Designing a minibinder against glycoprotein hormone alpha-2

The target is glycoprotein hormone alpha-2, a cystine-knot protein, from the common wombat, Vombatus ursinus. Its site consists mostly of beta strands, with hydrophobic side chains flanked by arginine and lysine.

Target sequence: HDMALPKTLLFSLLLLVATDTLAQEARVPGCYLHPINVTVRSDRQGTCRGSHIAHACVGYCESSAFPSRHSVRAASGYQHNITSVSQCCTISRLRKVKVELLCPRSRREQLEIFTAQACQCDMCRLSRY

Starting binder, 63 residues: MEYYIIKFFRTRDGKLVVAVARNGDEVTFPGSDEVSEVEYPFASEEQAESLAERARRLLEEEQ

The two are predicted to dock like this:
């Protein structure tokens, strides 16, 4: 019996699925616009409230580790031989959008809020050192 | 659970100033009045400060 077709085909299918899964996991993590629900309040004319679907930048960015430069290694007393660079998913472009707030006595007011328009991976602001 | 509030204050000369507050924190800006708050469901201070920094730049360009 020629067993090459059914068993080899099944094995190839399993390998194909496995490689696709590994390739997807190995893809550079993305930093993308994602809709978020934000709550807006105004104190200007009493308690006005509203909610709006804005966009935020959400995702993961690449972190890299390199052998430390000689000057860095020497300065650290050879206690830090790996230099780590971290990136954060940040907003690269911001836009204003108008939102409507509901106020007491059924009044309505308009207010501008900020929303993300584009995203990028950039040096983390709070972990720079 | 942590989330972040972006607060907007208006100074006496009419400029808009942006501050980041953690849930439950009291943040004030002397010589100004708070005009609005936006609650963003950010999981980190980095995301909140990133938005606030970009907002400050945009406001400076308009003023």
């Amino acid at each position: 019996h020629d067993m090459a077709l059914p068993k080899t085909l099944l094995f190839s299918l399993l390998l194909l699925v496995a490689t696709d899964t590994l390739a997807q996991e190995a893809r550079v993590p993305g930093c993308y616009l994602h809709p978020i629900n934000v709550t807006v309040r105004s104190d200007r004319q009493g308690t006005c409230r509203g909610s709006h679907i804005a966009h935020a930048c959400v995702g993961y960015c690449e972190s890299s580790a390199f052998p430390s430069r000689h000057s860095v290694r020497a300065a650290s007393g050879y206690q830090h031989n790996i230099t780590s660079v971290s990136q954060c998913c940040t907003i690269s472009r911001l836009r204003k959008v108008k939102v409507e707030l509901l106020c007491p006595r059924s009044r309505r007011e308009q207010l501008e809020i900020f929303t993300a328009q584009a995203c990028q991976c950039d040096m983390c602001r709070l972990s720079r050192y | 659970m942590e989330y972040y509030i972006i607060k907007f204050f208006r100074t006496r000369d009419g400029k808009l100033v942006v501050a980041v507050a953690r849930n439950g924190d009291e943040v004030t800006f002397p010589g100004s009045d708070e005009v609005s708050e936006v609650e963003y469901p950010f999981a980190s201070e980095e995301q909140a400060e990133s938005l606030a920094e970009r907002a400050r730049r945009l406001l400076e360009e308009e003023q």

The binder pairs its third strand with the target strand bearing T39 and R41, and lays its helix across target I91, L94 and F114. Every structure and every change in binding described here is a prediction, not a measurement. Each candidate edits the current lead, initially the starting binder, and is compared with it.

We begin with E39→I, A43→E and L58→Y. Binder E39 pairs with target T39 and forms a salt bridge to target R41, A43 has no steady contact, and L58 rests on target F114. The candidate scores level with the lead and is set aside. I39 loses the bridge but keeps the backbone pairing, while Y58 adds contact with target K96, so gains and losses may cancel.

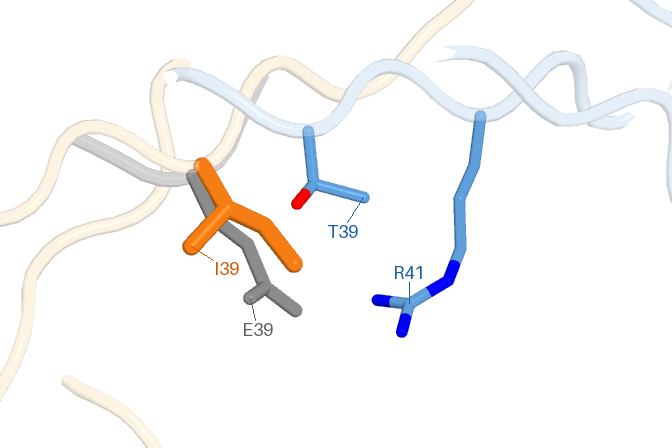
E39→I beside target T39 and R41, with the old side chain gray, the new one orange and target residues blue. Throughout, dashed lines are the polar contacts of just the one model drawn; a bond that most other predictions lack is treated as absent in the text.

Next come V27→Y, S36→G and E61→A. Of these binder positions, only S36 meets the target, grazing R41, S42 and L111. The predicted effect is neutral. Glycine grazes the same residues and the other two stay clear, suggesting these side chains contribute little.

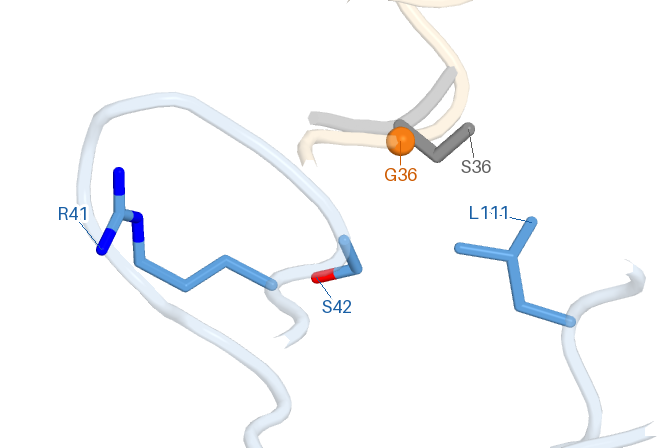
S36→G with target R41, S42 and L111.

S36→Q is combined with E53→P and R54→K. Binder S36 is peripheral, E53 forms a salt bridge with target R125, and R54 hydrogen-bonds to the target I91 backbone while lying against I91, S92 and L94. This candidate scores far below the lead, and no reliable pose emerges. Proline may disrupt the helix, and lysine lacks arginine's broad hydrogen-bonding head, but the effects cannot be separated.

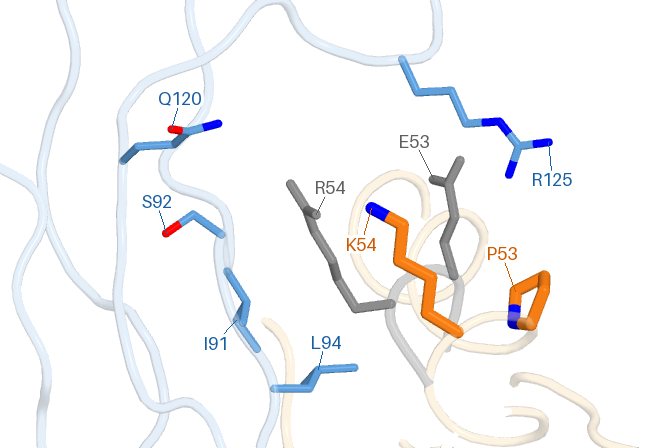
R54→K and E53→P near target I91, S92, L94 and R125.

Consider E37→S, E53→S and L58→W. Binder E37 pairs with target R41 through both backbone and charge, E53 bridges to target R125, and L58 covers target F114. The predicted effect is strongly negative, and the placement becomes uncertain. Removing the acids or crowding in a tryptophan could be responsible.

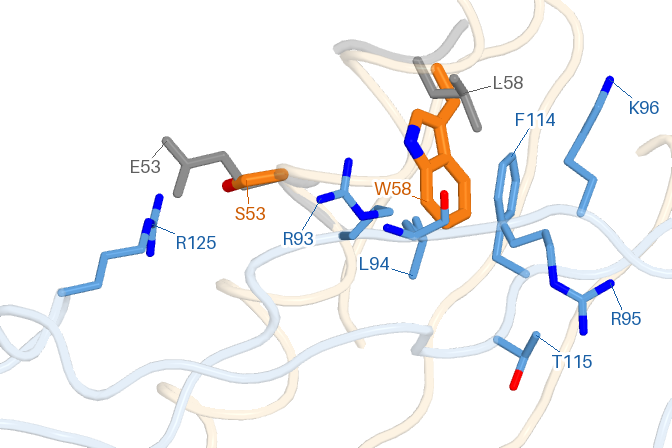
L58→W and E53→S, overlaid on the lead's pose, near target K96, F114 and R125.

Another candidate carries E37→D, R54→L and A55→E, replacing the binder residues that meet target R41, I91 and F114, respectively. It underperforms badly in silico and cannot be placed with confidence. Aspartate has less reach, leucine has no side-chain hydrogen-bond donor, and glutamate puts charge against an aromatic ring; any of these might hurt.

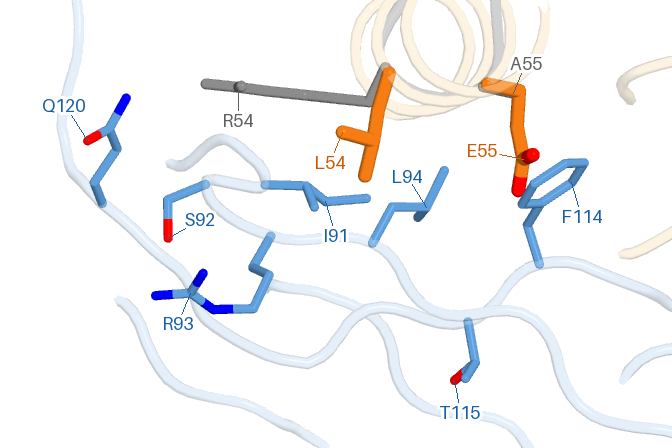
R54→L and A55→E, overlaid on the lead's pose, near target I91, L94 and F114.

E39→I and L58→Y return, now with S50→N. The old residues meet target T39 and R41, target F114, and the target I91 backbone, respectively. This combination scores above the lead and replaces it. N50 keeps the backbone hydrogen bond and also reaches target T90. Since the other two edits brought no gain alongside A43→E, the longer polar side chain is the likeliest contributor.

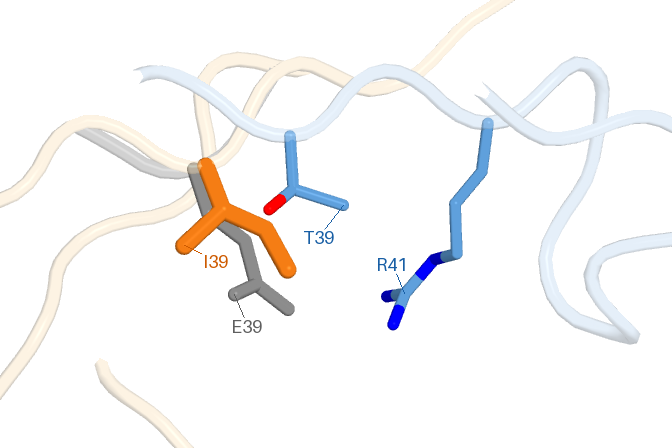
E39→I beside target T39 and R41.

A55→G and E62→D shorten helix residues that touch target F114 and bridge to target K96, respectively. The predicted effect is negative. D62 keeps its bridge, but G55 only brushes target L94 and F114, and binder E53 loses target R125. Glycine probably costs both packing and helix stability.

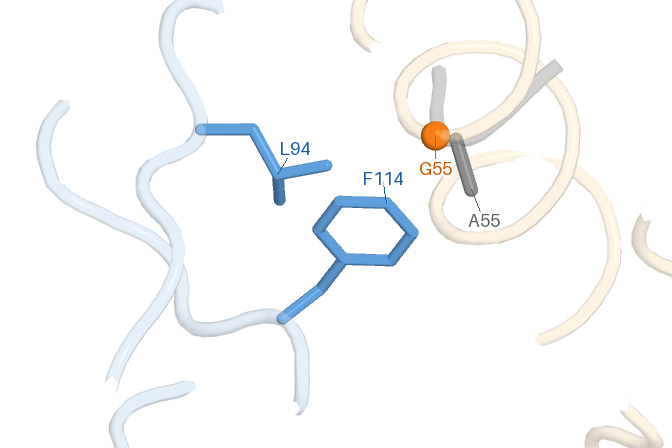
A55→G with target L94 and F114.

Now take F8→M and E46→F. Binder F8 lies against target F114, and E46 against target C88, C124 and L126. The pair outperforms the lead in silico and is carried forward. M8 still meets target F114, while F46 contacts target C88, T90 and L126. A ring plausibly suits this largely nonpolar patch better than an acid, though neither edit is tested alone. The gain comes despite binder E53 losing its bridge to target R125.

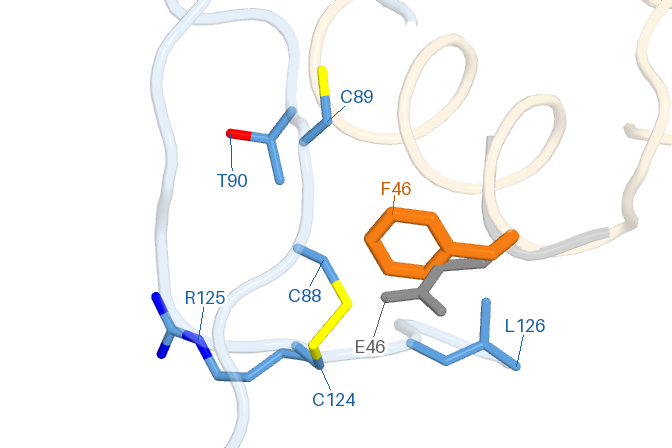
E46→F among target C88, T90, C124 and L126.

S36→G and A43→E alter a residue that skims target R41, S42 and L111 and a loop residue with no steady partner. The candidate scores about the same as the lead, which stays. Neither position changes its contacts, and binder M8 shifts from target F114 to L111 without apparent net cost.

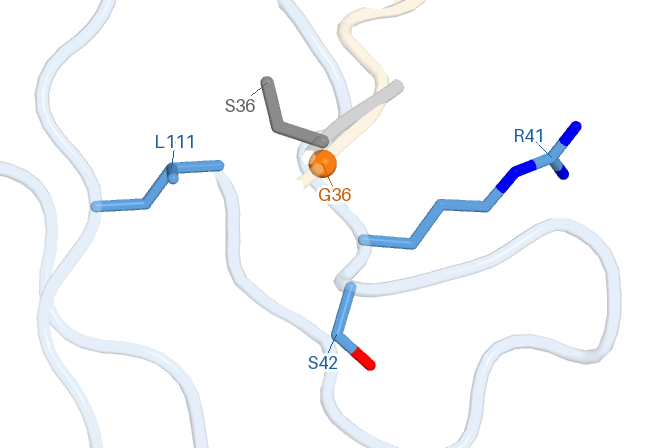
S36→G near target R41, S42 and L111.

In the set K7→I, L16→E and D25→E, only binder D25 starts near the target, lightly touching R44. The result falls below the lead in score. E16 gains a salt bridge to target K96, while E25 loses touch with target R44. A new ion pair evidently guarantees nothing; replacing a strand leucine with an acid may unsettle the binder's fold.

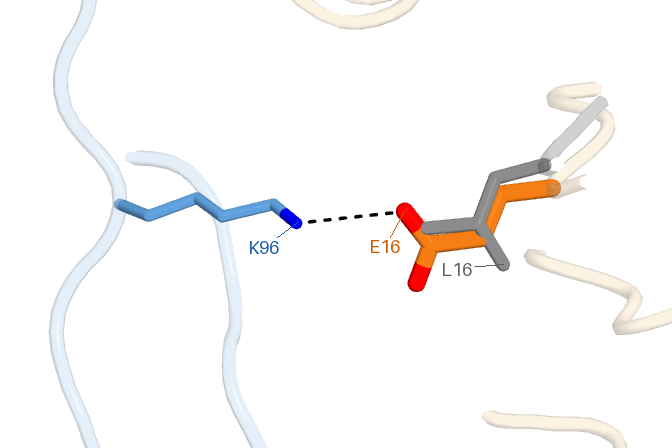
L16→E with target K96.

A43→E is paired with Y58→L. Binder A43 has no steady partner, and Y58 lies against target K96 and F114. The predicted effect is positive, and this becomes the current lead. L58 contacts target R95 and F114, binder L51 gains target L94 and F114, and binder R54 regains target S92. E43 remains out of contact, so the smaller leucine probably helps by letting the helix settle closer.

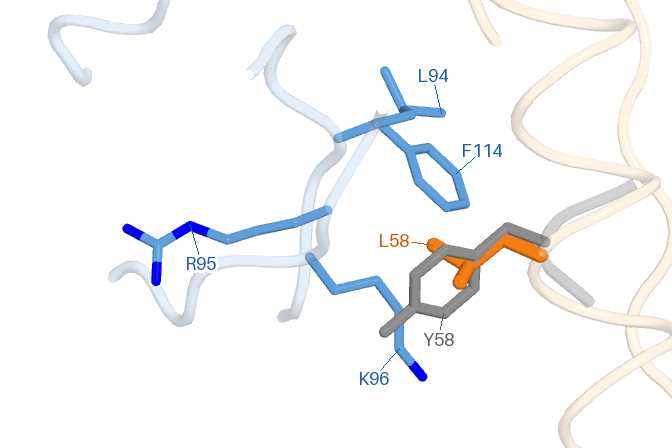
Y58→L among target L94, R95, K96 and F114.

Then come I5→V, L58→Y and E61→A. Binder I5 grazes target R41, L58 meets target R95 and F114, and E61 has no steady contact. The candidate scores far below the lead. V5 withdraws from the target, Y58 trades target R95 for K96, and binder L51 loses target F114. Tyrosine may displace the helix, with the valine possibly adding to the cost.

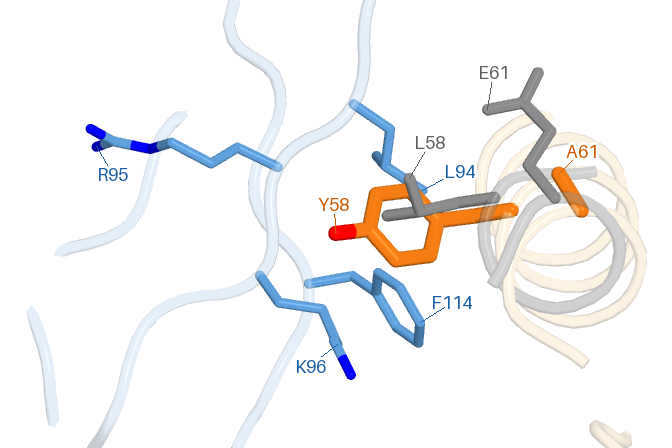
L58→Y and E61→A near target L94, R95, K96 and F114.

I5→V, at the fringe by target R41, is also tried with R54→A, which replaces the arginine bonded to the target I91 backbone. In silico, the pair underperforms by a wide margin. A54 still touches target I91 and L94, but the hydrogen bond and the target S92 contact disappear, and binder F46 loses target T90. Arginine likely anchors the helix, although V5 may share the blame.

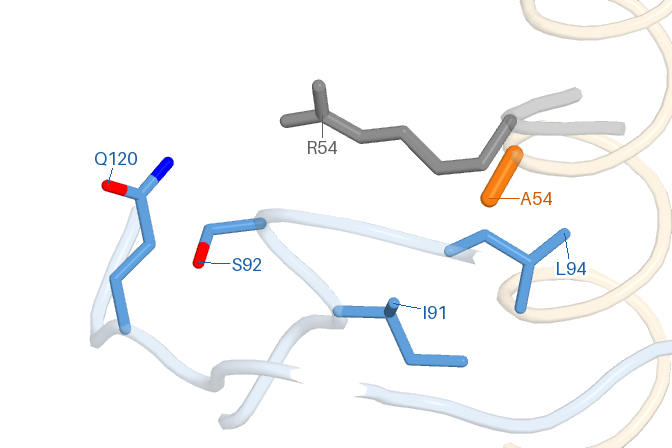
R54→A with target I91, S92 and L94.

I6→L and L58→Y change a strand residue without steady contact and the leucine on target R95 and F114. The predicted effect is negative. L6 just reaches target F114, Y58 again meets target K96, and binder L51 loses target L94 and F114. This recurring loss suggests that tyrosine interferes with its neighbour's packing in this lead.

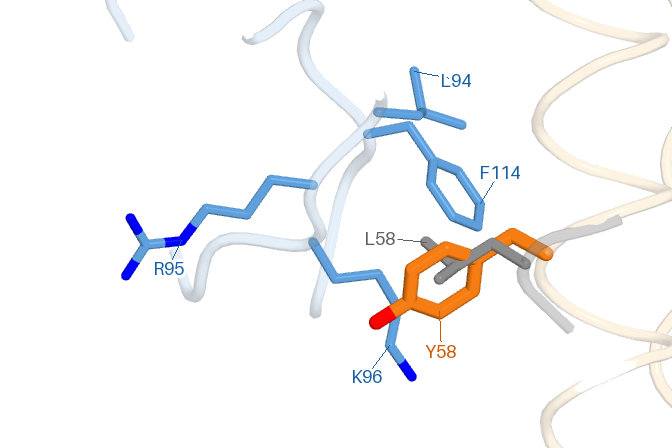
L58→Y near target L94, R95, K96 and F114.

I5→V appears with R12→E. Binder I5 only skims target R41, and R12 has no steady target partner. The candidate scores far below the lead, with no dependable pose. The contacts do not explain this. Every candidate containing V5 fares very poorly, hinting at a structural role for isoleucine, but that edit is never isolated.

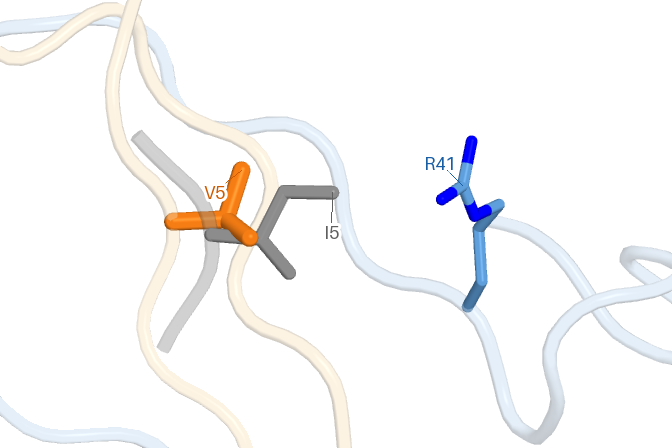
I5→V, overlaid on the lead's pose, near target R41.

D25→E, R54→A and L58→Y replace a loop residue now out of contact, the arginine at target I91, and the leucine at target R95 and F114. The predicted effect is strongly negative. A54 again lacks the hydrogen bond, Y58 meets target L94, K96 and F114, and binder L51 loses target L94 and F114. Both helix edits plausibly loosen the same patch.

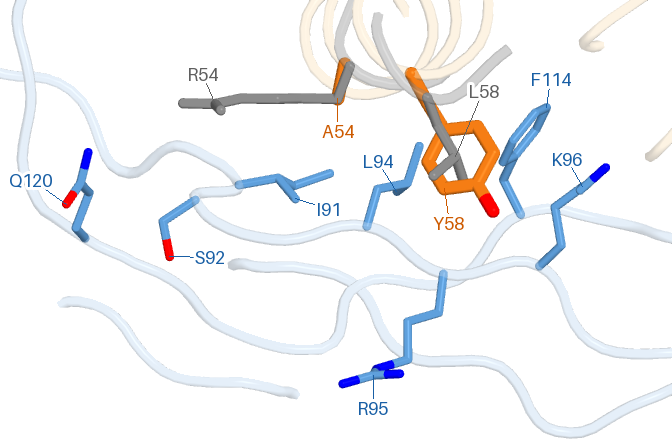
L58→Y and R54→A near target I91, S92, L94, K96 and F114.

With K7→L and E37→Y, binder K7 starts without steady contact, whereas E37 pairs with and bridges to target R41 and touches target R44. The candidate underperforms severely in silico, leaving its pose unresolved. As with serine and aspartate earlier, tyrosine probably cannot match glutamate's combination of charge and reach, though other edits accompany each.

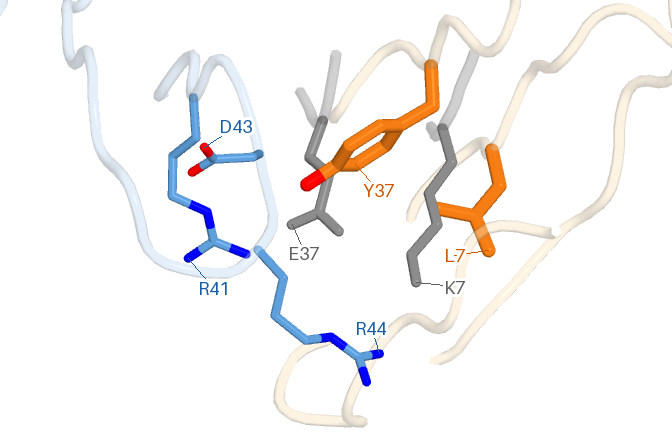
E37→Y and K7→L, overlaid on the lead's pose, near target R41, D43 and R44.

E34→R and P41→E alter a binder residue brushing target D43 and R44 and the proline resting on target I36. This scores far below the lead. R34 merely grazes target D43, E41 loses target I36, and binder E26 and E37 both lose target R44. Added positive charge may repel that arginine, while removing proline may loosen the loop before the helix.

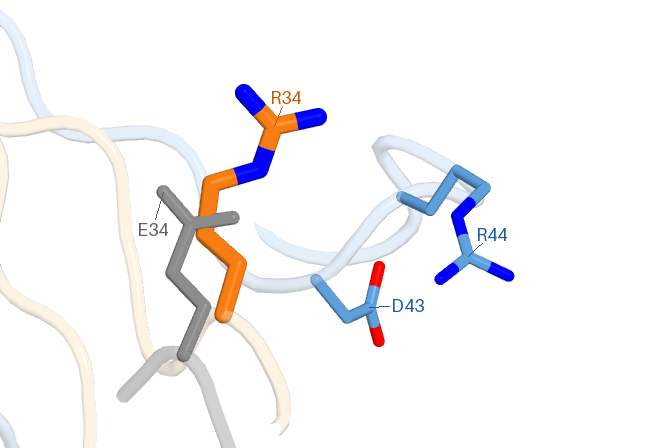
E34→R with target D43 and R44.

The best design overall combines F8→M, E39→I, A43→E, E46→F and S50→N, with position 58 back at leucine. It scores far above the starting binder, and its interface is predicted with confidence.

Final sequence: MEYYIIKMFRTRDGKLVVAVARNGDEVTFPGSDEVSEVIYPFESEFQAENLAERARRLLEEEQ

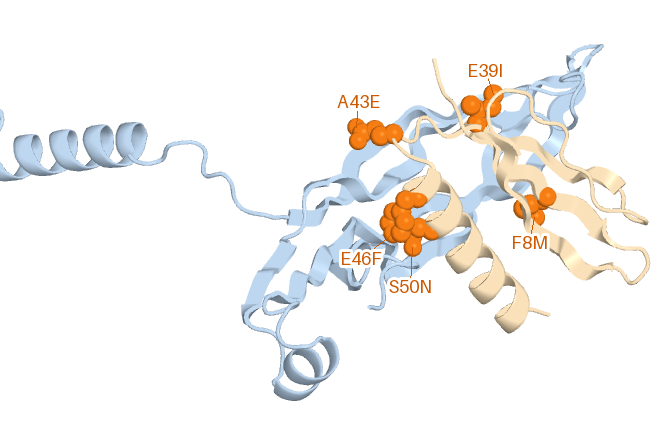
The final complex, with the target pale blue, the binder pale orange and side chains differing from the start as orange spheres.

The predictions favor a binder strand that pairs with target T39 and R41, with glutamate at binder position 37 facing the target's arginines, hydrophobic V38 against target V38, V40 and I113, Y40 bonding to the target F114 backbone, and P41 on target I36. Along the binder helix, they favor aromatic F46 by target C88 and T90, polar Q47 at the target C57 backbone, and N50 and long R54 at the target I91 backbone. Target F114 is best surrounded by modest nonpolar side chains, the binder's M8, L51, A55, L58 and L59, with an acid at 62 meeting target K96.

Binder positions 36 and 43 appear tolerant. Although the edits come in groups, the predictions argue against shortening R54, replacing E37 or P41, putting glycine, proline or a buried charge in the helix, adding bulk at 58 in the finished interface, and trimming I5 merely because it hardly touches the target.